The target is a cyclic nucleotide-binding domain-containing protein from Alphaproteobacteria.

Target sequence: MADKETESWLKFDFFPAGTELIVQGRQAGGSFMVLKEGEVEVLRDGKFVSTIKQPGAIFGEMSVLLERPHSATVRAVTDVQLYVINDALAVLEAHPSWLLQIARLLAQRVNTTTAQLVALKSREAEEDDVLVLPTNVFSSWADPQI

Starting antibody Fv, numbered sequentially along each chain: VH: QVQLQESGPGLVKPSETLSLTCTVSGFSDDYQNYHWVRQAPGKGLEWLGVIVNTGTTVYNTPFTSRLTISVDTSKNQFSLKLSSVTAADTAVYYCARIDDGALAHWGQGTLVTVSS VL: EIVLTQSPDFQSVTPKEKVTITCRASQSVKDMLHWYQQKPDQSPKLLIKHASELVSGIPSRFSGSGSGTDFTLTINSLEAEDAATYYCQQIKSAPFTFGQGTKLEIK

All structures and outcomes here come from computational prediction, not from an assay.

Problem: What happens when VH D100G in CDR-H3 is combined with VL S93N in CDR-L3?

Solution: The mutant ranks worse than the starting design, which remains the reference. VH Asp100 lies against target Lys11 and hydrogen-bonds with Asp13 and the Phe12 backbone, while VL Ser93 only grazes target Asp79. The mutant cannot be placed reliably, so blaming the lost aspartate is an inference.

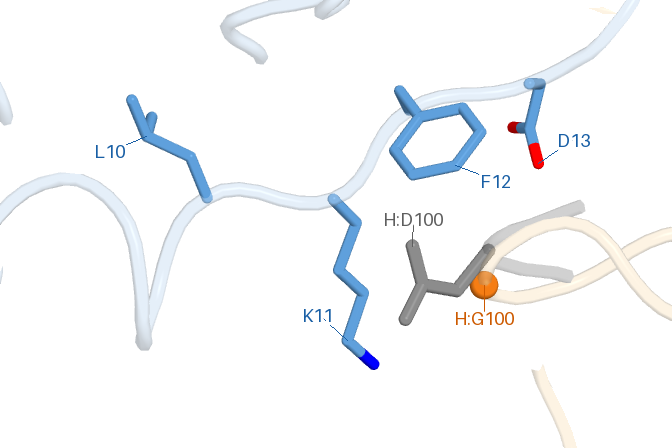
VH D100G, overlaid on the reference pose, with the old side chain gray, the new residue orange and target Leu10 to Asp13 blue. Throughout, dashed lines are the polar contacts of just the one model drawn; only those that persist from model to model count as bonds in the text.

Problem: How does VL K92F in CDR-L3 fare?

Solution: Predicted binding is essentially unchanged, and the reference stays. Lysine forms a salt bridge with target Glu37, whereas phenylalanine merely brushes Glu37 and Gln81. That bridge seems dispensable, perhaps because VL Lys30 pairs with the same glutamate.

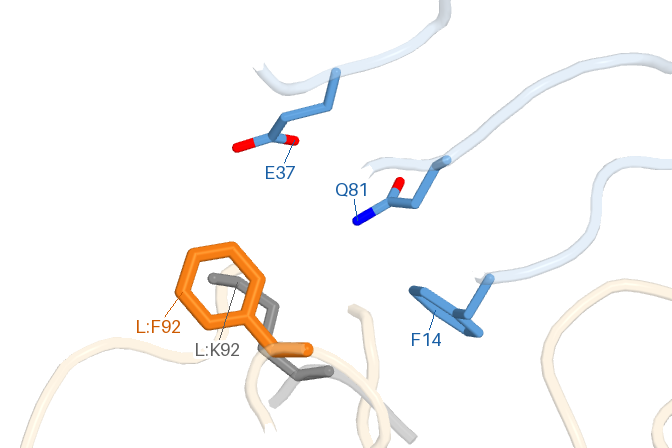
VL K92F beside target Phe14, Glu37 and Gln81.

Problem: What does VH D29S do in CDR-H1?

Solution: It ranks about the same and is not kept. Aspartate makes only marginal contact with target Asn86 and serine has no lasting partner, so little appears to be at stake.

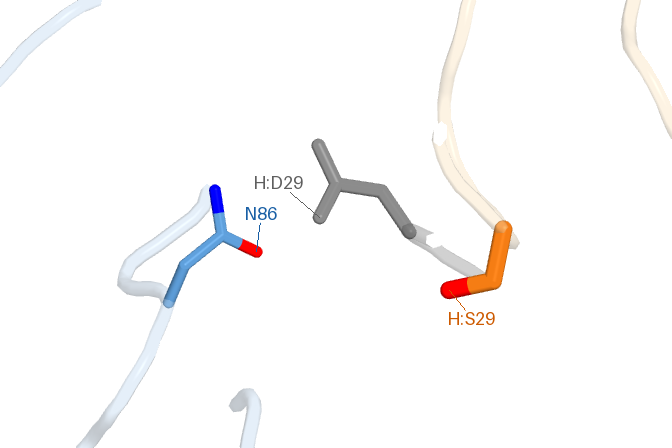
VH D29S near target Asn86.

Problem: What is the effect of VL M32Y in CDR-L1?

Solution: It is predicted to boost binding greatly, and this mutant becomes the reference. Methionine rests against target Gln81 alone. Tyrosine keeps that contact, adds packing with target Phe12 and Glu37, and hydrogen-bonds to Lys36 and Glu37. An aromatic ring tipped with a hydroxyl plausibly suits these strands, where nonpolar and charged side chains sit together.

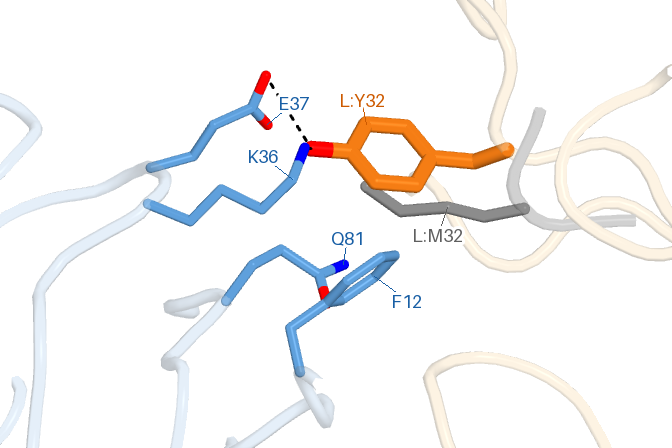
VL M32Y with target Phe12, Lys36, Glu37 and Gln81.

Problem: How does VH D100F do alongside VL H50V in CDR-L2?

Solution: The pair is expected to hurt and is dropped. VH Phe100 still meets target Lys11, but the hydrogen bonds to the target's Phe12 backbone and Asp13 disappear. VL Val50 touches target Phe12, as histidine does. The missing bonds are a likely cause, though the smaller valine may contribute.

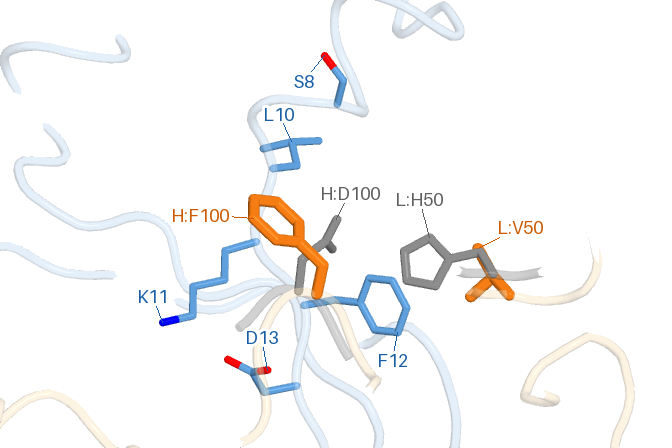
VH D100F and VL H50V with target Ser8 and Leu10 to Asp13.

Problem: What follows from VH D30Y in CDR-H1 together with VH D100Q?

Solution: This mutant comes out far behind in the prediction and is set aside. In the reference, VH Asp30 skims target Gly29, Ser31 and Asn86, while VH Asp100 engages target Lys11 to Asp13. No dependable arrangement emerges for the mutant, leaving its contacts unknown. Suspicion again falls on losing VH Asp100, but the bulky tyrosine cannot be excluded.

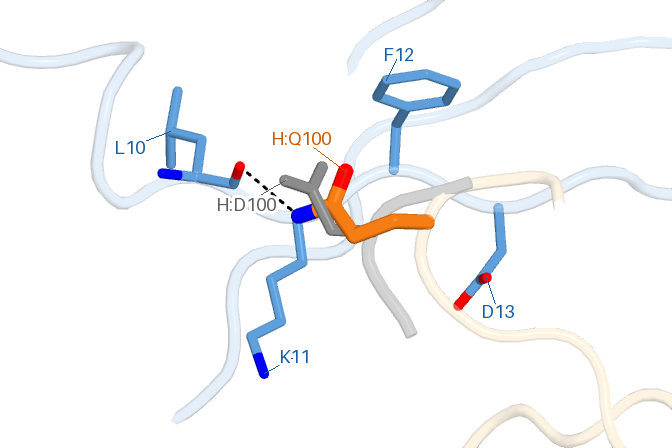
VH D100Q beside target Leu10 to Asp13.

Problem: Does VL S56A in CDR-L2 alter the ranking?

Solution: The predicted effect is neutral, so serine stays. Neither residue keeps up any contact with the target, which probably explains why the hydroxyl makes no difference.

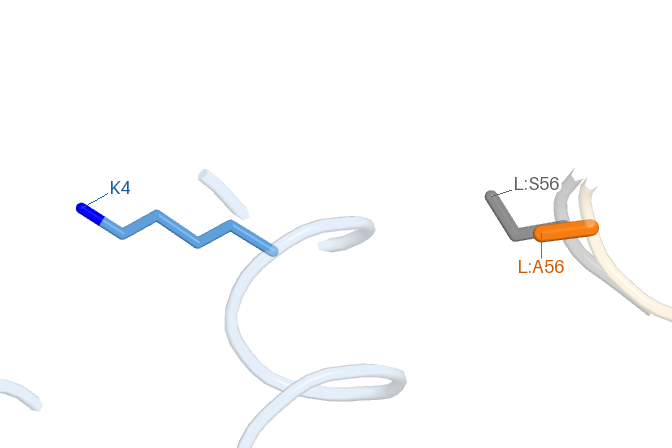
VL S56A with target Lys4.

Problem: Where does VH D29T plus VL I91V in CDR-L3 rank?

Solution: It ranks worse, and the reference holds. VH Thr29 sits more firmly against target Asn86 than aspartate does, and VL Val91 retains isoleucine's backbone hydrogen bond to target Gln81. Elsewhere, VH Tyr31 loses its packing with target Val84. These mixed changes do not clearly explain the decline.

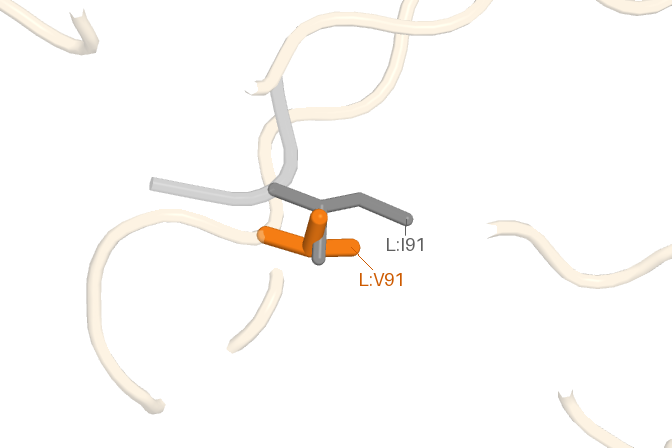
VL I91V, with no target residue near enough to draw.

Problem: What comes of pairing VH Y31L in CDR-H1 with VL I91M?

Solution: The predicted effect is positive, and both substitutions enter the reference. Leucine preserves tyrosine's packing with target Phe15, Leu21 and Met33, while giving up Val84 and a hydrogen bond to the Leu21 backbone. VL Met91 keeps the backbone bond to target Gln81. Leucine may fit its hydrophobic patch more comfortably, but neither substitution can be credited alone.

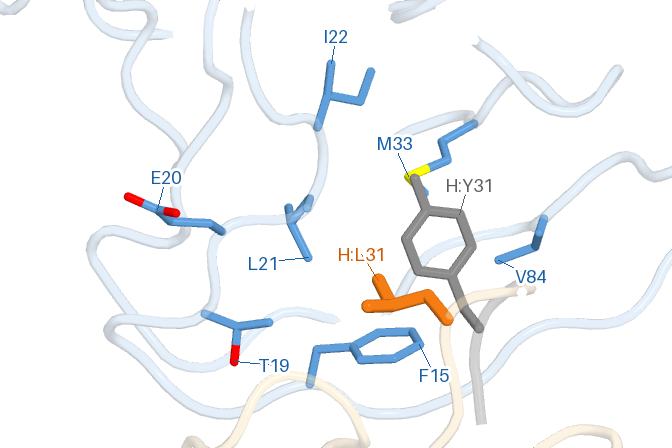
VH Y31L among target residues including Phe15, Leu21, Met33 and Val84.

Problem: How do VH Q32F in CDR-H1 and VL H50F perform together?

Solution: They are predicted to diminish binding, and neither is retained. VH position 32 hardly reaches target Phe15 with either side chain, and VL position 50 stays against target Phe12. VH Asp29 even gains contact with target Asn86, as does VH Asp30 with target Gly29 and Ser31. The contacts leave this result unexplained.

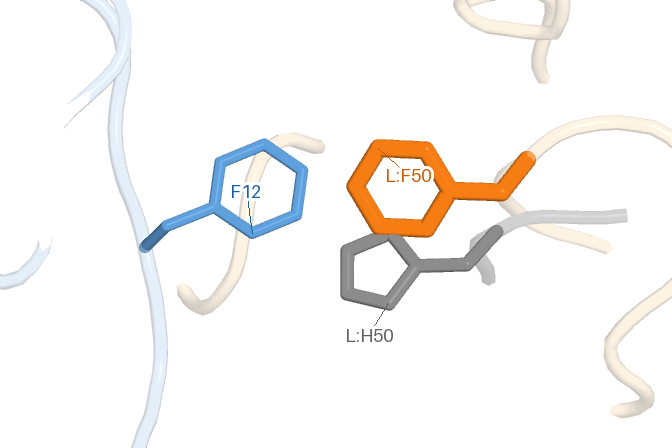
VL H50F next to target Phe12.

Problem: What if CDR-H1 takes both VH L31Y and VH N33T?

Solution: The mutant comes out behind in the prediction, leaving the reference in place. The restored tyrosine contacts target Ser31, Met33 and Val84, missing leucine's partners Phe15 and Leu21. Threonine trades asparagine's hydrogen bond to the target Phe14 backbone for packing with Phe15, and VH Thr56 loses touch with target Pro16. Either substitution could be responsible.

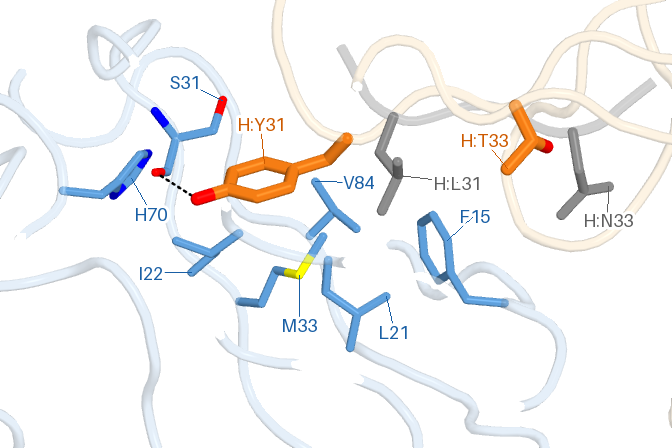
VH L31Y and VH N33T with target residues including Phe15, Leu21, Ser31, Met33 and Val84.

Problem: What results from VH I98S in CDR-H3 with VL F96L in CDR-L3?

Solution: The combination is expected to help and becomes the reference. Isoleucine presses a nonpolar side chain against target Asp13, whereas serine hydrogen-bonds to it. VL Leu96 takes over phenylalanine's packing with target Phe14. VH Asn33 also gains a bond to target Asp13, while the backbones of VH Asp100 and Gly101 lose theirs. VH Asp30 now bonds to target Asn86, and VH Thr56 leaves target Pro16. A polar partner may suit the target aspartate better, although the two substitutions are not tested separately.

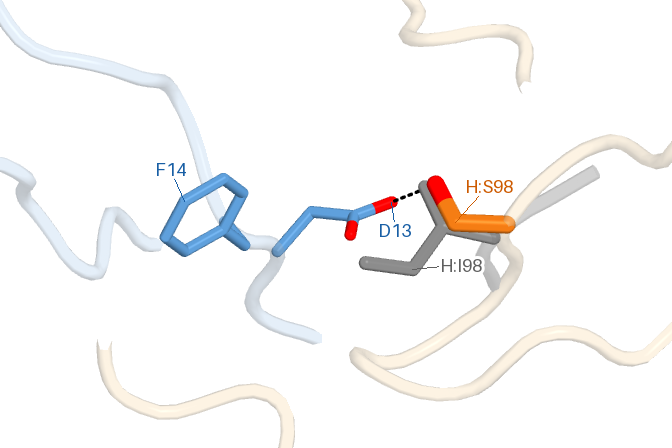
VH I98S beside target Asp13 and Phe14.

Problem: What does VL S93N do by itself?

Solution: It ranks level with the reference and is not adopted. Serine lightly touches target Phe14 and Asp79. Asparagine hydrogen-bonds to that aspartate, but VH Leu31 loses contact with target Met33, possibly offsetting the gain. This points toward VH D100G as the harmful half of the first mutant, albeit in a different background.

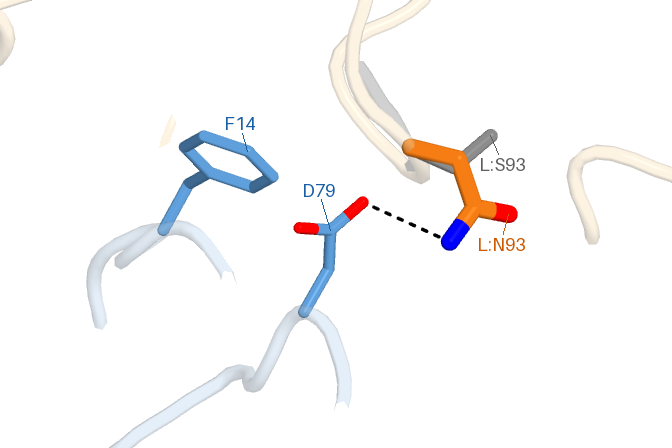
VL S93N near target Phe14 and Asp79.

Problem: How does VH T56S in CDR-H2 compare?

Solution: The prediction shows no real change, so threonine remains. Both residues lie against target Thr19, and serine adds a hydrogen bond to the target Glu20 backbone. Nearby packing shifts, while bonds from VH Asp30 to target Asn86 and from VH Asn33 to target Asp13 vanish. Gains and losses may cancel.

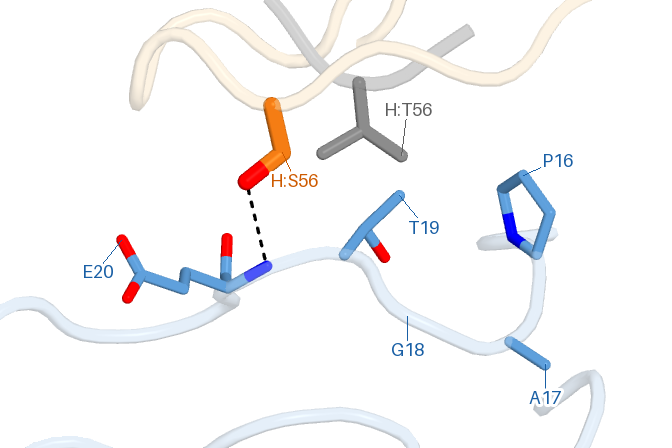
VH T56S along target Pro16 to Glu20.

Problem: What is the outcome of VH N33T alone?

Solution: It ranks about the same, and the reference is unchanged. Asparagine's hydrogen bonds to target Asp13 and the Phe14 backbone give way to threonine's packing with Phe15, a contact that VH Val52 loses. Since this trade is tolerated here, VH L31Y is the likelier cause of the earlier pair's decline, though the backgrounds differ.

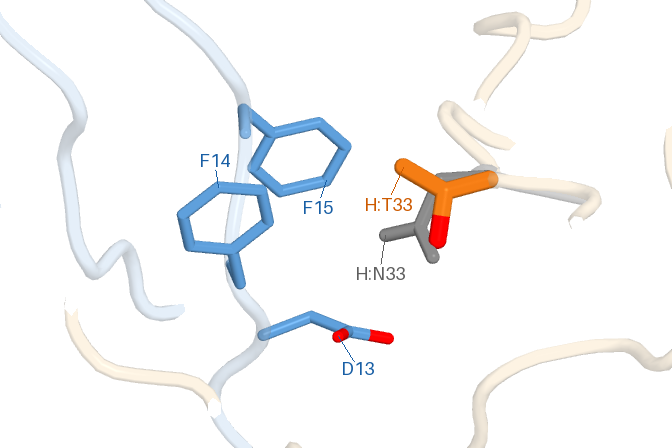
VH N33T with target Asp13, Phe14 and Phe15.

The best design carries VH Y31L and I98S with VL M32Y, I91M and F96L. It ranks far better than the start, and its interface is confidently predicted.

Its sequence: VH: QVQLQESGPGLVKPSETLSLTCTVSGFSDDLQNYHWVRQAPGKGLEWLGVIVNTGTTVYNTPFTSRLTISVDTSKNQFSLKLSSVTAADTAVYYCARSDDGALAHWGQGTLVTVSS VL: EIVLTQSPDFQSVTPKEKVTITCRASQSVKDYLHWYQQKPDQSPKLLIKHASELVSGIPSRFSGSGSGTDFTLTINSLEAEDAATYYCQQMKSAPLTFGQGTKLEIK

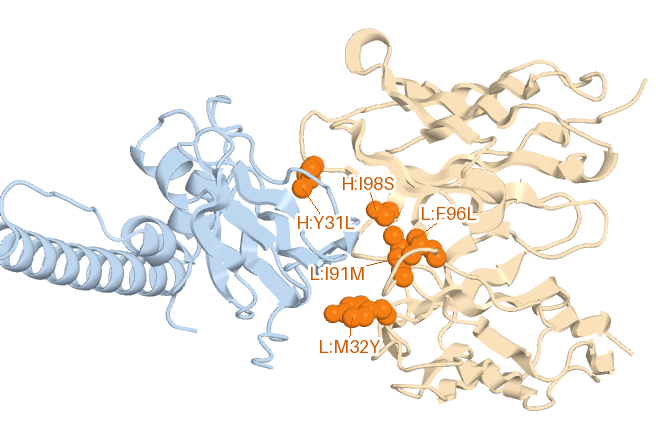
The final complex, with the target pale blue, the binder pale orange and side chains that differ from the start as orange spheres.

Against this target, the predictions most clearly favor tyrosine at VL 32, offering both a ring and a hydroxyl to the patch formed by target Phe12, Lys36, Glu37 and Gln81. They also favor, on evidence from paired substitutions, leucine at VH 31 against target Phe15, Leu21 and Met33, methionine and leucine at VL 91 and 96 against target Phe14, and a small polar residue at VH 98 facing target Asp13.

The favored interface retains salt bridges from VH Asp99 to target Lys11 and from VL Lys30 to target Glu37, along with hydrogen bonds from VH Asp100 and Gly101 to the target Phe12 backbone. VH Val52, Thr56 and Val58 cover the target loop around Pro16 and Thr19.

The predictions argue against replacing VH Asp100 or VL His50, since every mutant doing so ranks worse, though always with another substitution present. They also show no reward for an added hydrogen bond at VL 93 or VH 56, where contacts elsewhere are lost in exchange.